The target is a DUF3846 domain-containing protein from Eubacteriales, possibly a single domain of a larger chain. Its site combines strands and loops with the side of a helix, offering a nanobody nonpolar side chains, acidic groups and accessible backbone.

Target sequence: MRVLIIEPRKCPHVAEIDGSLKSMQEIVGGHIEAICPFADKVAIVCDEESKLKSDTEWNRLIPECNDVIKGTFFICGVDGAEFTDLSPELAEKYRNYFRYPPIRIDENGSIHVID

Starting nanobody: QVQLQESGGGLVMTGGSLRLSCAVSGRTSSVLTVAWFRQAPGKEREFVSGMALIFDYTYSADSVKDRFTISRDKTKNTVYLQMNSLKPEDTAVYYCAATRRFSYLGLGLEEKYDYWGQGTQVTVSS

Structure prediction before any mutation:
Amino acid sequence: MRVLIIEPRKCPHVAEIDGSLKSMQEIVGGHIEAICPFADKVAIVCDEESKLKSDTEWNRLIPECNDVIKGTFFICGVDGAEFTDLSPELAEKYRNYFRYPPIRIDENGSIHVID
Amino acid sequence: QVQLQESGGGLVMTGGSLRLSCAVSGRTSSVLTVAWFRQAPGKEREFVSGMALIFDYTYSADSVKDRFTISRDKTKNTVYLQMNSLKPEDTAVYYCAATRRFSYLGLGLEEKYDYWGQGTQVTVSS
């Protein structure tokens, strides 16, 4: 299954995974949660408890659902009941969308862009 | 952008069965979770049973887990609640709810659901 992996402070990259629950949980580092904040048929898959973990870095803003994702997440396709391959076109779209310089929030709550 | 329509409610005797249906329409490809909630008169709405559509993962409240079964028809975008061995305390308005989110911890949490049906009355007489 083709996915786009987004790690903290790194450019997104395409990967192939076997699509098992275990492989997805290994990527995100915990039990998965999924959200579909975009009009495209894609899902963001992330760790449902990442914000409770002190050793996990802030990663990306998702303005479409007013959320900030902590830790590694990935994007795959979705069609009703199933996660699907991320099409090459959508992989490029979201590589560019999440290529935006990563942010960090300092101890004072100020937002910084990391070049 | 997602619409839910419940059906199948009605009057049934204690020990009887009903099957509720929830037809999901609109932008259904991004609906990840569907659940049933119920509200008895004068009580808070409570979780009954829910289904993560992606893994066919189901979770039901302890009070109904041996009597109620949630299922779906992938081809019809319809989720069912089979209610067996009905009791008077099952009398309530049953609501179908849906969300564009999946989480194991959030499946039974009312506040995680964005789309709600109008409800269907189930009345269990003694």

All structures and outcomes here are computed, and none is measured in an assay. Residues are numbered sequentially along each chain, not by an antibody scheme, and every mutation is in the binder.

At the start, the binder's CDR1 lies against target A34, C36 and K41, and its CDR2 against target L21, I32, A81 and F83. CDR3 hydrogen-bonds to target A34, C36 and E48. This design is the initial running best.

The first trial is R100G, in CDR3, and the predicted strength of binding shrinks sharply. Binder R100 forms a main-chain hydrogen bond with target C36, whereas the variant has no reliable pose. Glycine could make the same bond, so the cause may instead be added flexibility in the loop.

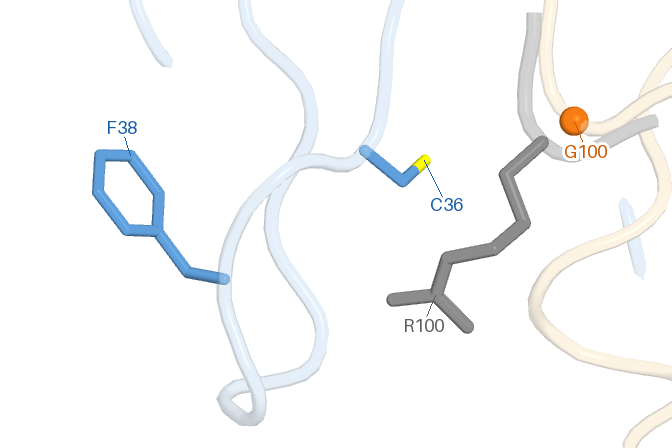
R100G near target C36 and F38, with the old side chain in gray, the new one in orange and target residues in blue. Only one of the repeated predictions is pictured each time, with dashes for its possible hydrogen bonds; a bond that most other predictions lack is treated as absent in the text.

In terms of predicted binding, L32I in CDR1 is a long step backward from the running best. The leucine rests on target A34 and C36, but with isoleucine the model cannot place the binder with confidence. The two are isomers, which suggests a problem of shape: isoleucine branches closer to the backbone.

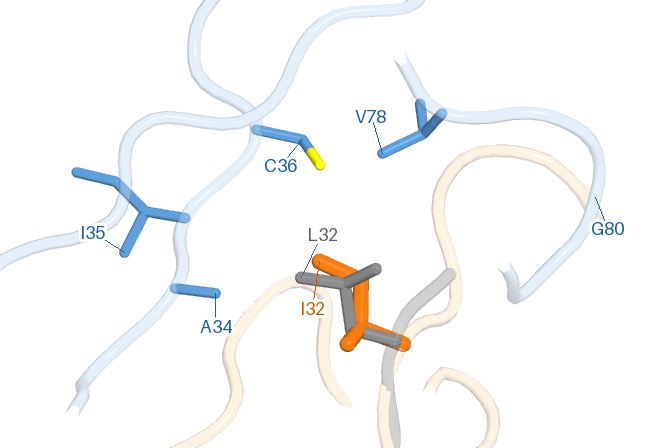
L32I with target A34, I35, C36, V78 and G80.

Next come S30D, I54L and L105G, and the computed verdict is strongly detrimental. In the running best, S30 touches target C36, I54 meets target A81 and F83, and L105 lies against target E48 and E49. No dependable pose emerges, and with all three loops altered, no single mutation can be blamed.

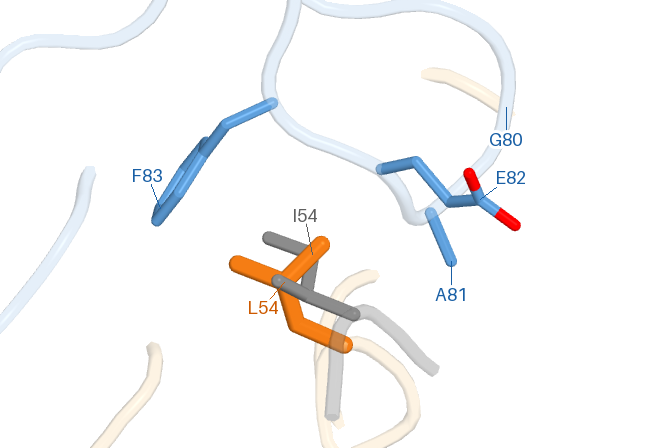
I54L with target G80, A81, E82 and F83.

For the variant carrying L32M, L53Y and R101L, predicted binding weakens greatly. The original residues contact target A34 and C36, target A81, and target I35, respectively. The variant's placement is uncertain, so the effects of a more flexible side chain, a bulkier ring and a lost charge cannot be separated.

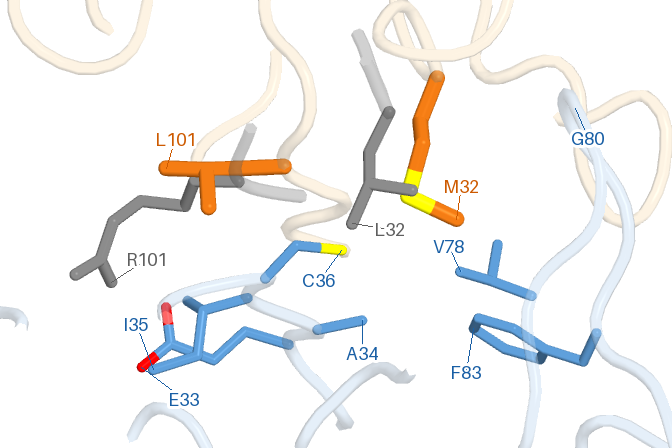
L32M and R101L with target E33, A34, I35, C36, V78, G80 and F83.

Together, R27M, S30G and L32Y are a predicted improvement over the running best. R27 had hydrogen-bonded to the backbone of target A39, while M27 only grazes target A81. Position 30 trades contact with target C36 for a main-chain hydrogen bond with target G80, and Y32 makes no lasting contact. Binder S29 now lies against target D79 and G80 and bonds to the G80 backbone, although binder R100 and R101 let go of target C36 and I35.

CDR1 thus shifts toward the target's G80 loop. Glycine, with its small size and wide range of backbone angles, may permit the close approach, but the gain belongs to the group. All three mutations are carried forward.

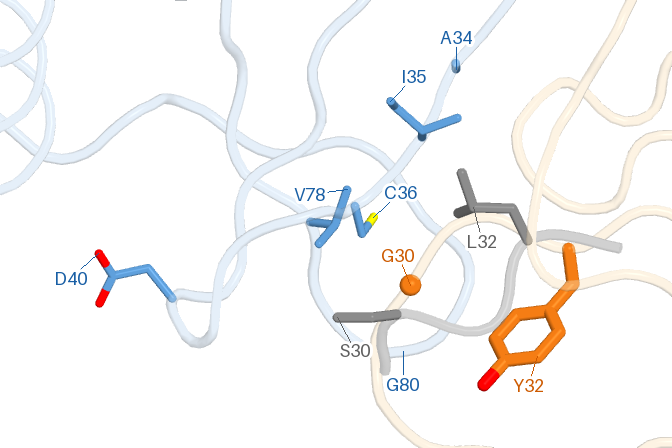
S30G and L32Y with target A34, I35, C36, D40, V78 and G80.

The following trial, S103L in CDR3, is computed to be highly detrimental. The serine hydrogen-bonds to target E48, which leucine merely brushes. Binder G106 picks up a backbone bond to that glutamate, but binder S29 slips off target K41 and D79, and binder F55 off target I32. A small hydroxyl-bearing side chain probably suits this acidic neighbor better than a hydrocarbon does.

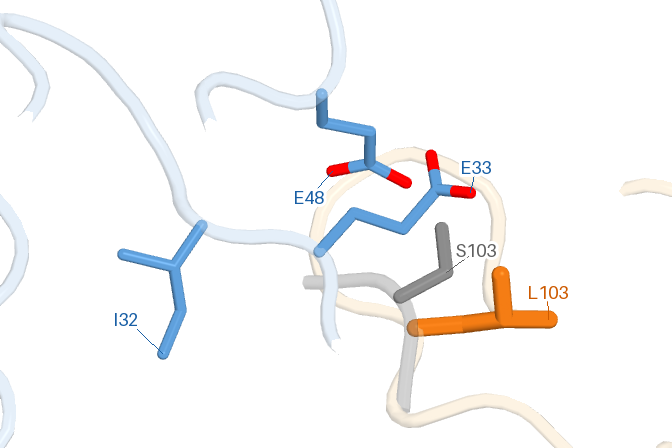
S103L with target I32, E33 and E48.

With I54N in CDR2, the predicted strength of binding grows substantially. Isoleucine simply packs against target A81, E82 and F83. Asparagine stays against A81 and F83, forms main-chain hydrogen bonds with both, and adds a side-chain bond to the A81 backbone. Binder V31 also gains contact with target I35 and F83, and binder Y32 with target A81.

The likely lesson is that this stretch of the target offers polar backbone groups despite its nonpolar side chains, and a compact amide can help engage them. This variant becomes the running best.

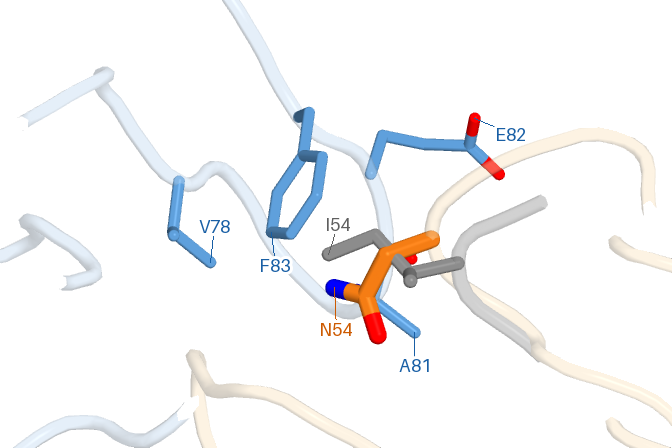
I54N with target V78, A81, E82 and F83.

The combination of G30S, F102S and L105Y is a major step backward in modelled binding. It alters the residue bonded to target G80, removes the ring lying on target I32, and enlarges the side chain against target H31, E48 and E49. Any of these could matter, and the variant gives no trustworthy pose to distinguish them.

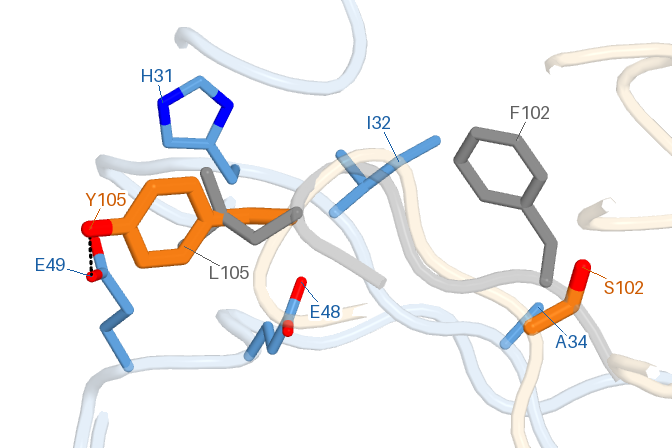
L105Y and F102S with target H31, I32, A34, E48 and E49.

For N54L, the computed verdict is severely detrimental. Leucine rests on target E82 and F83 but makes none of the asparagine's hydrogen bonds, and binder Y32 and L53 both leave target A81. Since isoleucine also fares worse than asparagine, the position appears to reward hydrogen bonding over nonpolar bulk. N54 stays.

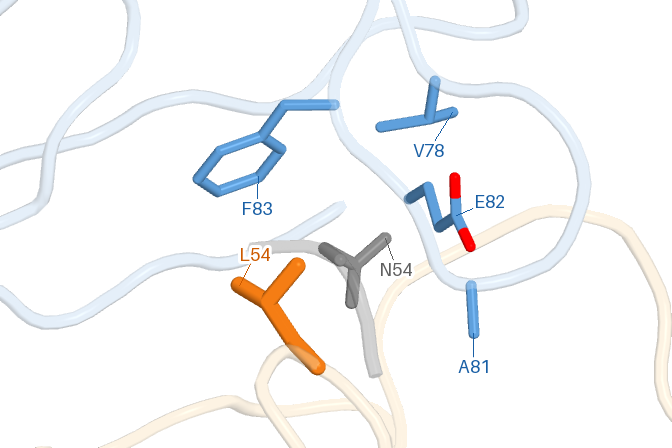
N54L with target V78, A81, E82 and F83.

When F55Y, Y57F and F102G are combined, predicted binding falls steeply. Binder F55 sits among target L21, M24, I32 and F83, with binder Y57 on L21 and binder F102 on I32. Adding one hydroxyl, removing another and deleting a ring may disturb this shared hydrophobic patch, though the pose is too uncertain to show how.

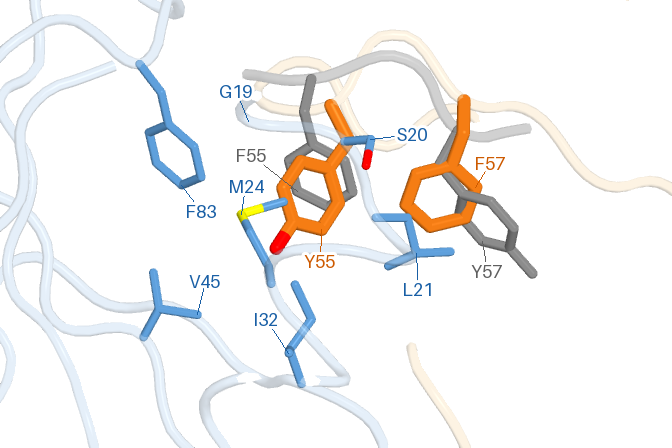
F55Y and Y57F laid onto the earlier design's pose, with target G19, S20, L21, M24, I32, V45 and F83.

The set V31M, Y32L and F55W is predicted to fall far behind the running best. Valine touches target A34, I35, C36 and F83, whereas methionine keeps only I35, and L32 loses the tyrosine's contact with target A81. Tryptophan retains the phenylalanine's partners and adds a hydrogen bond to the backbone of target G19. Meanwhile, binder S29 leaves target G80 and binder N54 loses its main-chain bond to target A81. The new bond apparently cannot offset these losses.

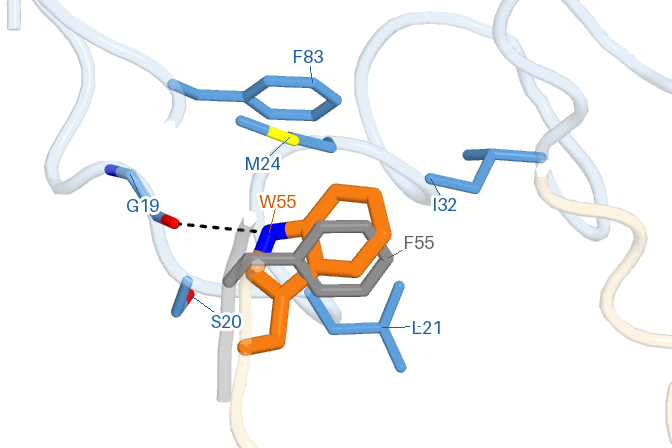
F55W with target G19, S20, L21, M24, I32 and F83.

The trial of G30S, F55N and Y104D also proves very detrimental in the model, with no credible pose. Binder Y104 lies on target L21 and H31 and uses its backbone to bond with target I32 and E48. Aspartate would bring negative charge near that glutamate, while N55 would put a polar group in the hydrophobic patch. Both are plausible costs, as is the loss of G30.

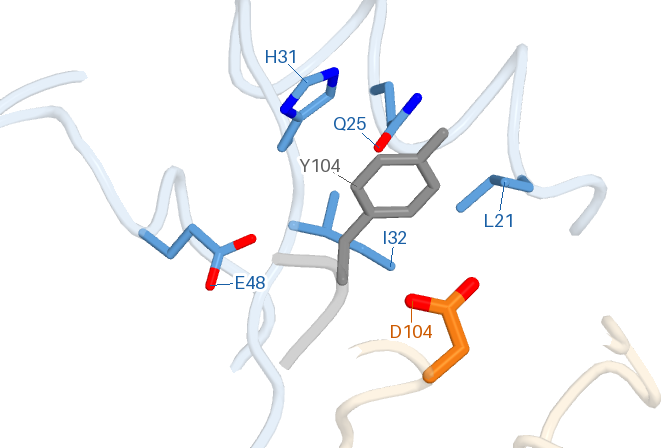
Y104D laid onto the earlier design's pose, with target L21, Q25, H31, I32 and E48.

With S29L, N54L and L105Y, the expected strength of binding drops markedly and the binder's position is unresolved. The leucines remove side chains that hydrogen-bond to the backbone of target G80 and A81. N54L is already costly alone, so this trial says little about the other mutations.

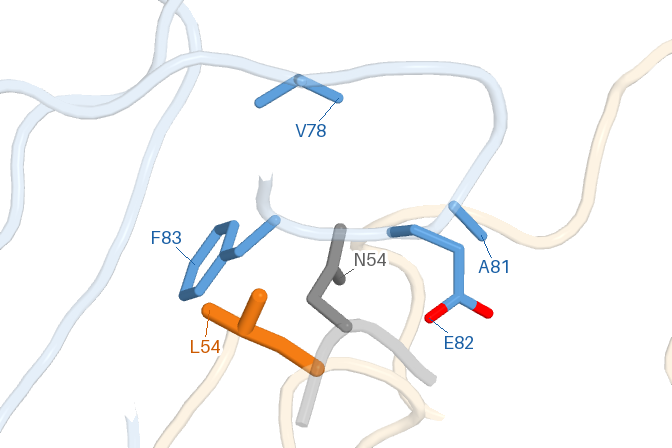
N54L laid onto the earlier design's pose, with target V78, A81, E82 and F83.

F102L alone is a large predicted setback from the running best. Leucine preserves the packing on target I32 and the main-chain bond with target A34, and even adds packing on target A34 and F83. However, binder N54 loses its main-chain bonds with target A81 and F83, and binder S29 shifts from packing on target G80 to V78 and D79. The aromatic ring may help hold the binder where the other loops can bond well.

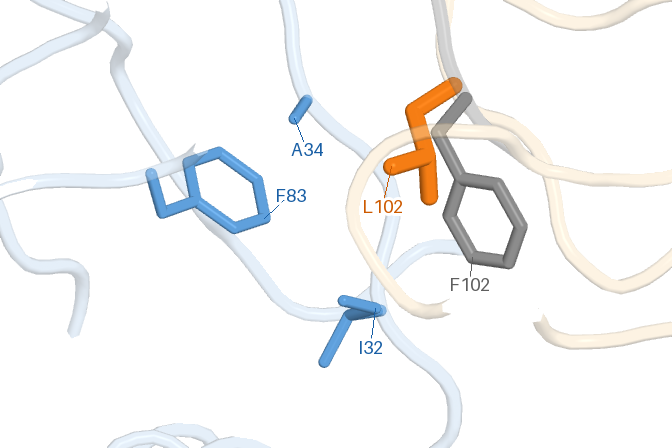
F102L with target I32, A34 and F83.

For S29K, F55Y and Y104M, the modelled verdict is heavily detrimental. K29 gives up target G80 and touches only target K41, a like charge. Y55 bonds to the backbone of target G19 and reaches target S20, but leaves target I32. M104 keeps the tyrosine's backbone bonds and adds packing on target Q25 and I32. Binder Y32 and L53 leave target A81, and binder N54 loses its bond to target F83. Again, a weaker hold on the target's G80 to F83 stretch may outweigh gains elsewhere.

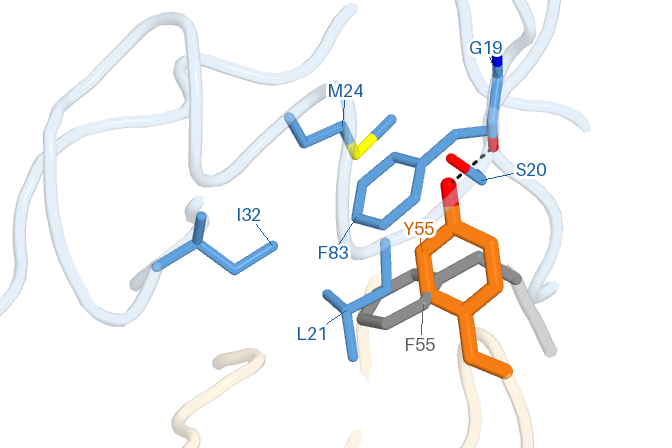
F55Y with target G19, S20, L21, M24, I32 and F83.

For the G30K variant, predicted binding shrinks drastically, and no convincing pose remains. Glycine bonds through its main chain to target G80, and a long, charged side chain probably hinders so close an approach.

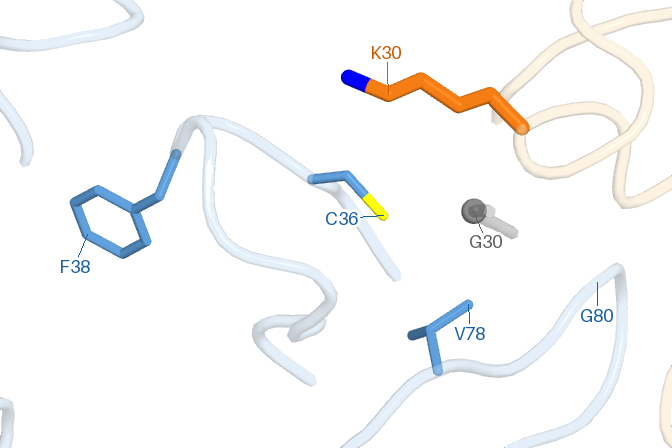
G30K with target C36, F38, V78 and G80.

The best design overall carries R27M, S30G, L32Y and I54N. It is predicted to bind far better than the start, and its interface is modelled with confidence.

Final nanobody: QVQLQESGGGLVMTGGSLRLSCAVSGMTSGVYTVAWFRQAPGKEREFVSGMALNFDYTYSADSVKDRFTISRDKTKNTVYLQMNSLKPEDTAVYYCAATRRFSYLGLGLEEKYDYWGQGTQVTVSS

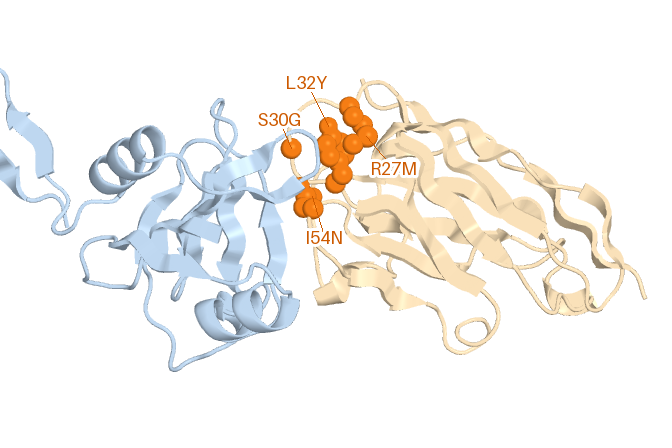
The whole final complex, with the target in pale blue, the binder in pale orange and side chains that differ from the start as orange spheres.

For this target, the predictions favor a binder that hydrogen-bonds to the backbone at target G80, A81 and F83, using a small hydroxyl at binder position 29, glycine at 30 and asparagine at 54. They favor phenylalanine at binder position 102 on target I32, and serine at 103 beside target E48. Binder V31, F55, Y104 and L105 supply further packing, though they are changed only in combinations. Salt bridges from binder R101 to target E33, and from framework R72 and K74 to target E82, complete the modelled interface, with their individual worth untested.

The predictions argue against lysine at binder position 30, aliphatic side chains at 54, leucine at 102 or 103 and, in the starting design, glycine at 100 or isoleucine at 32. More broadly, they disfavor new contacts that come at the expense of the backbone bonds along the target's G80 to F83 stretch.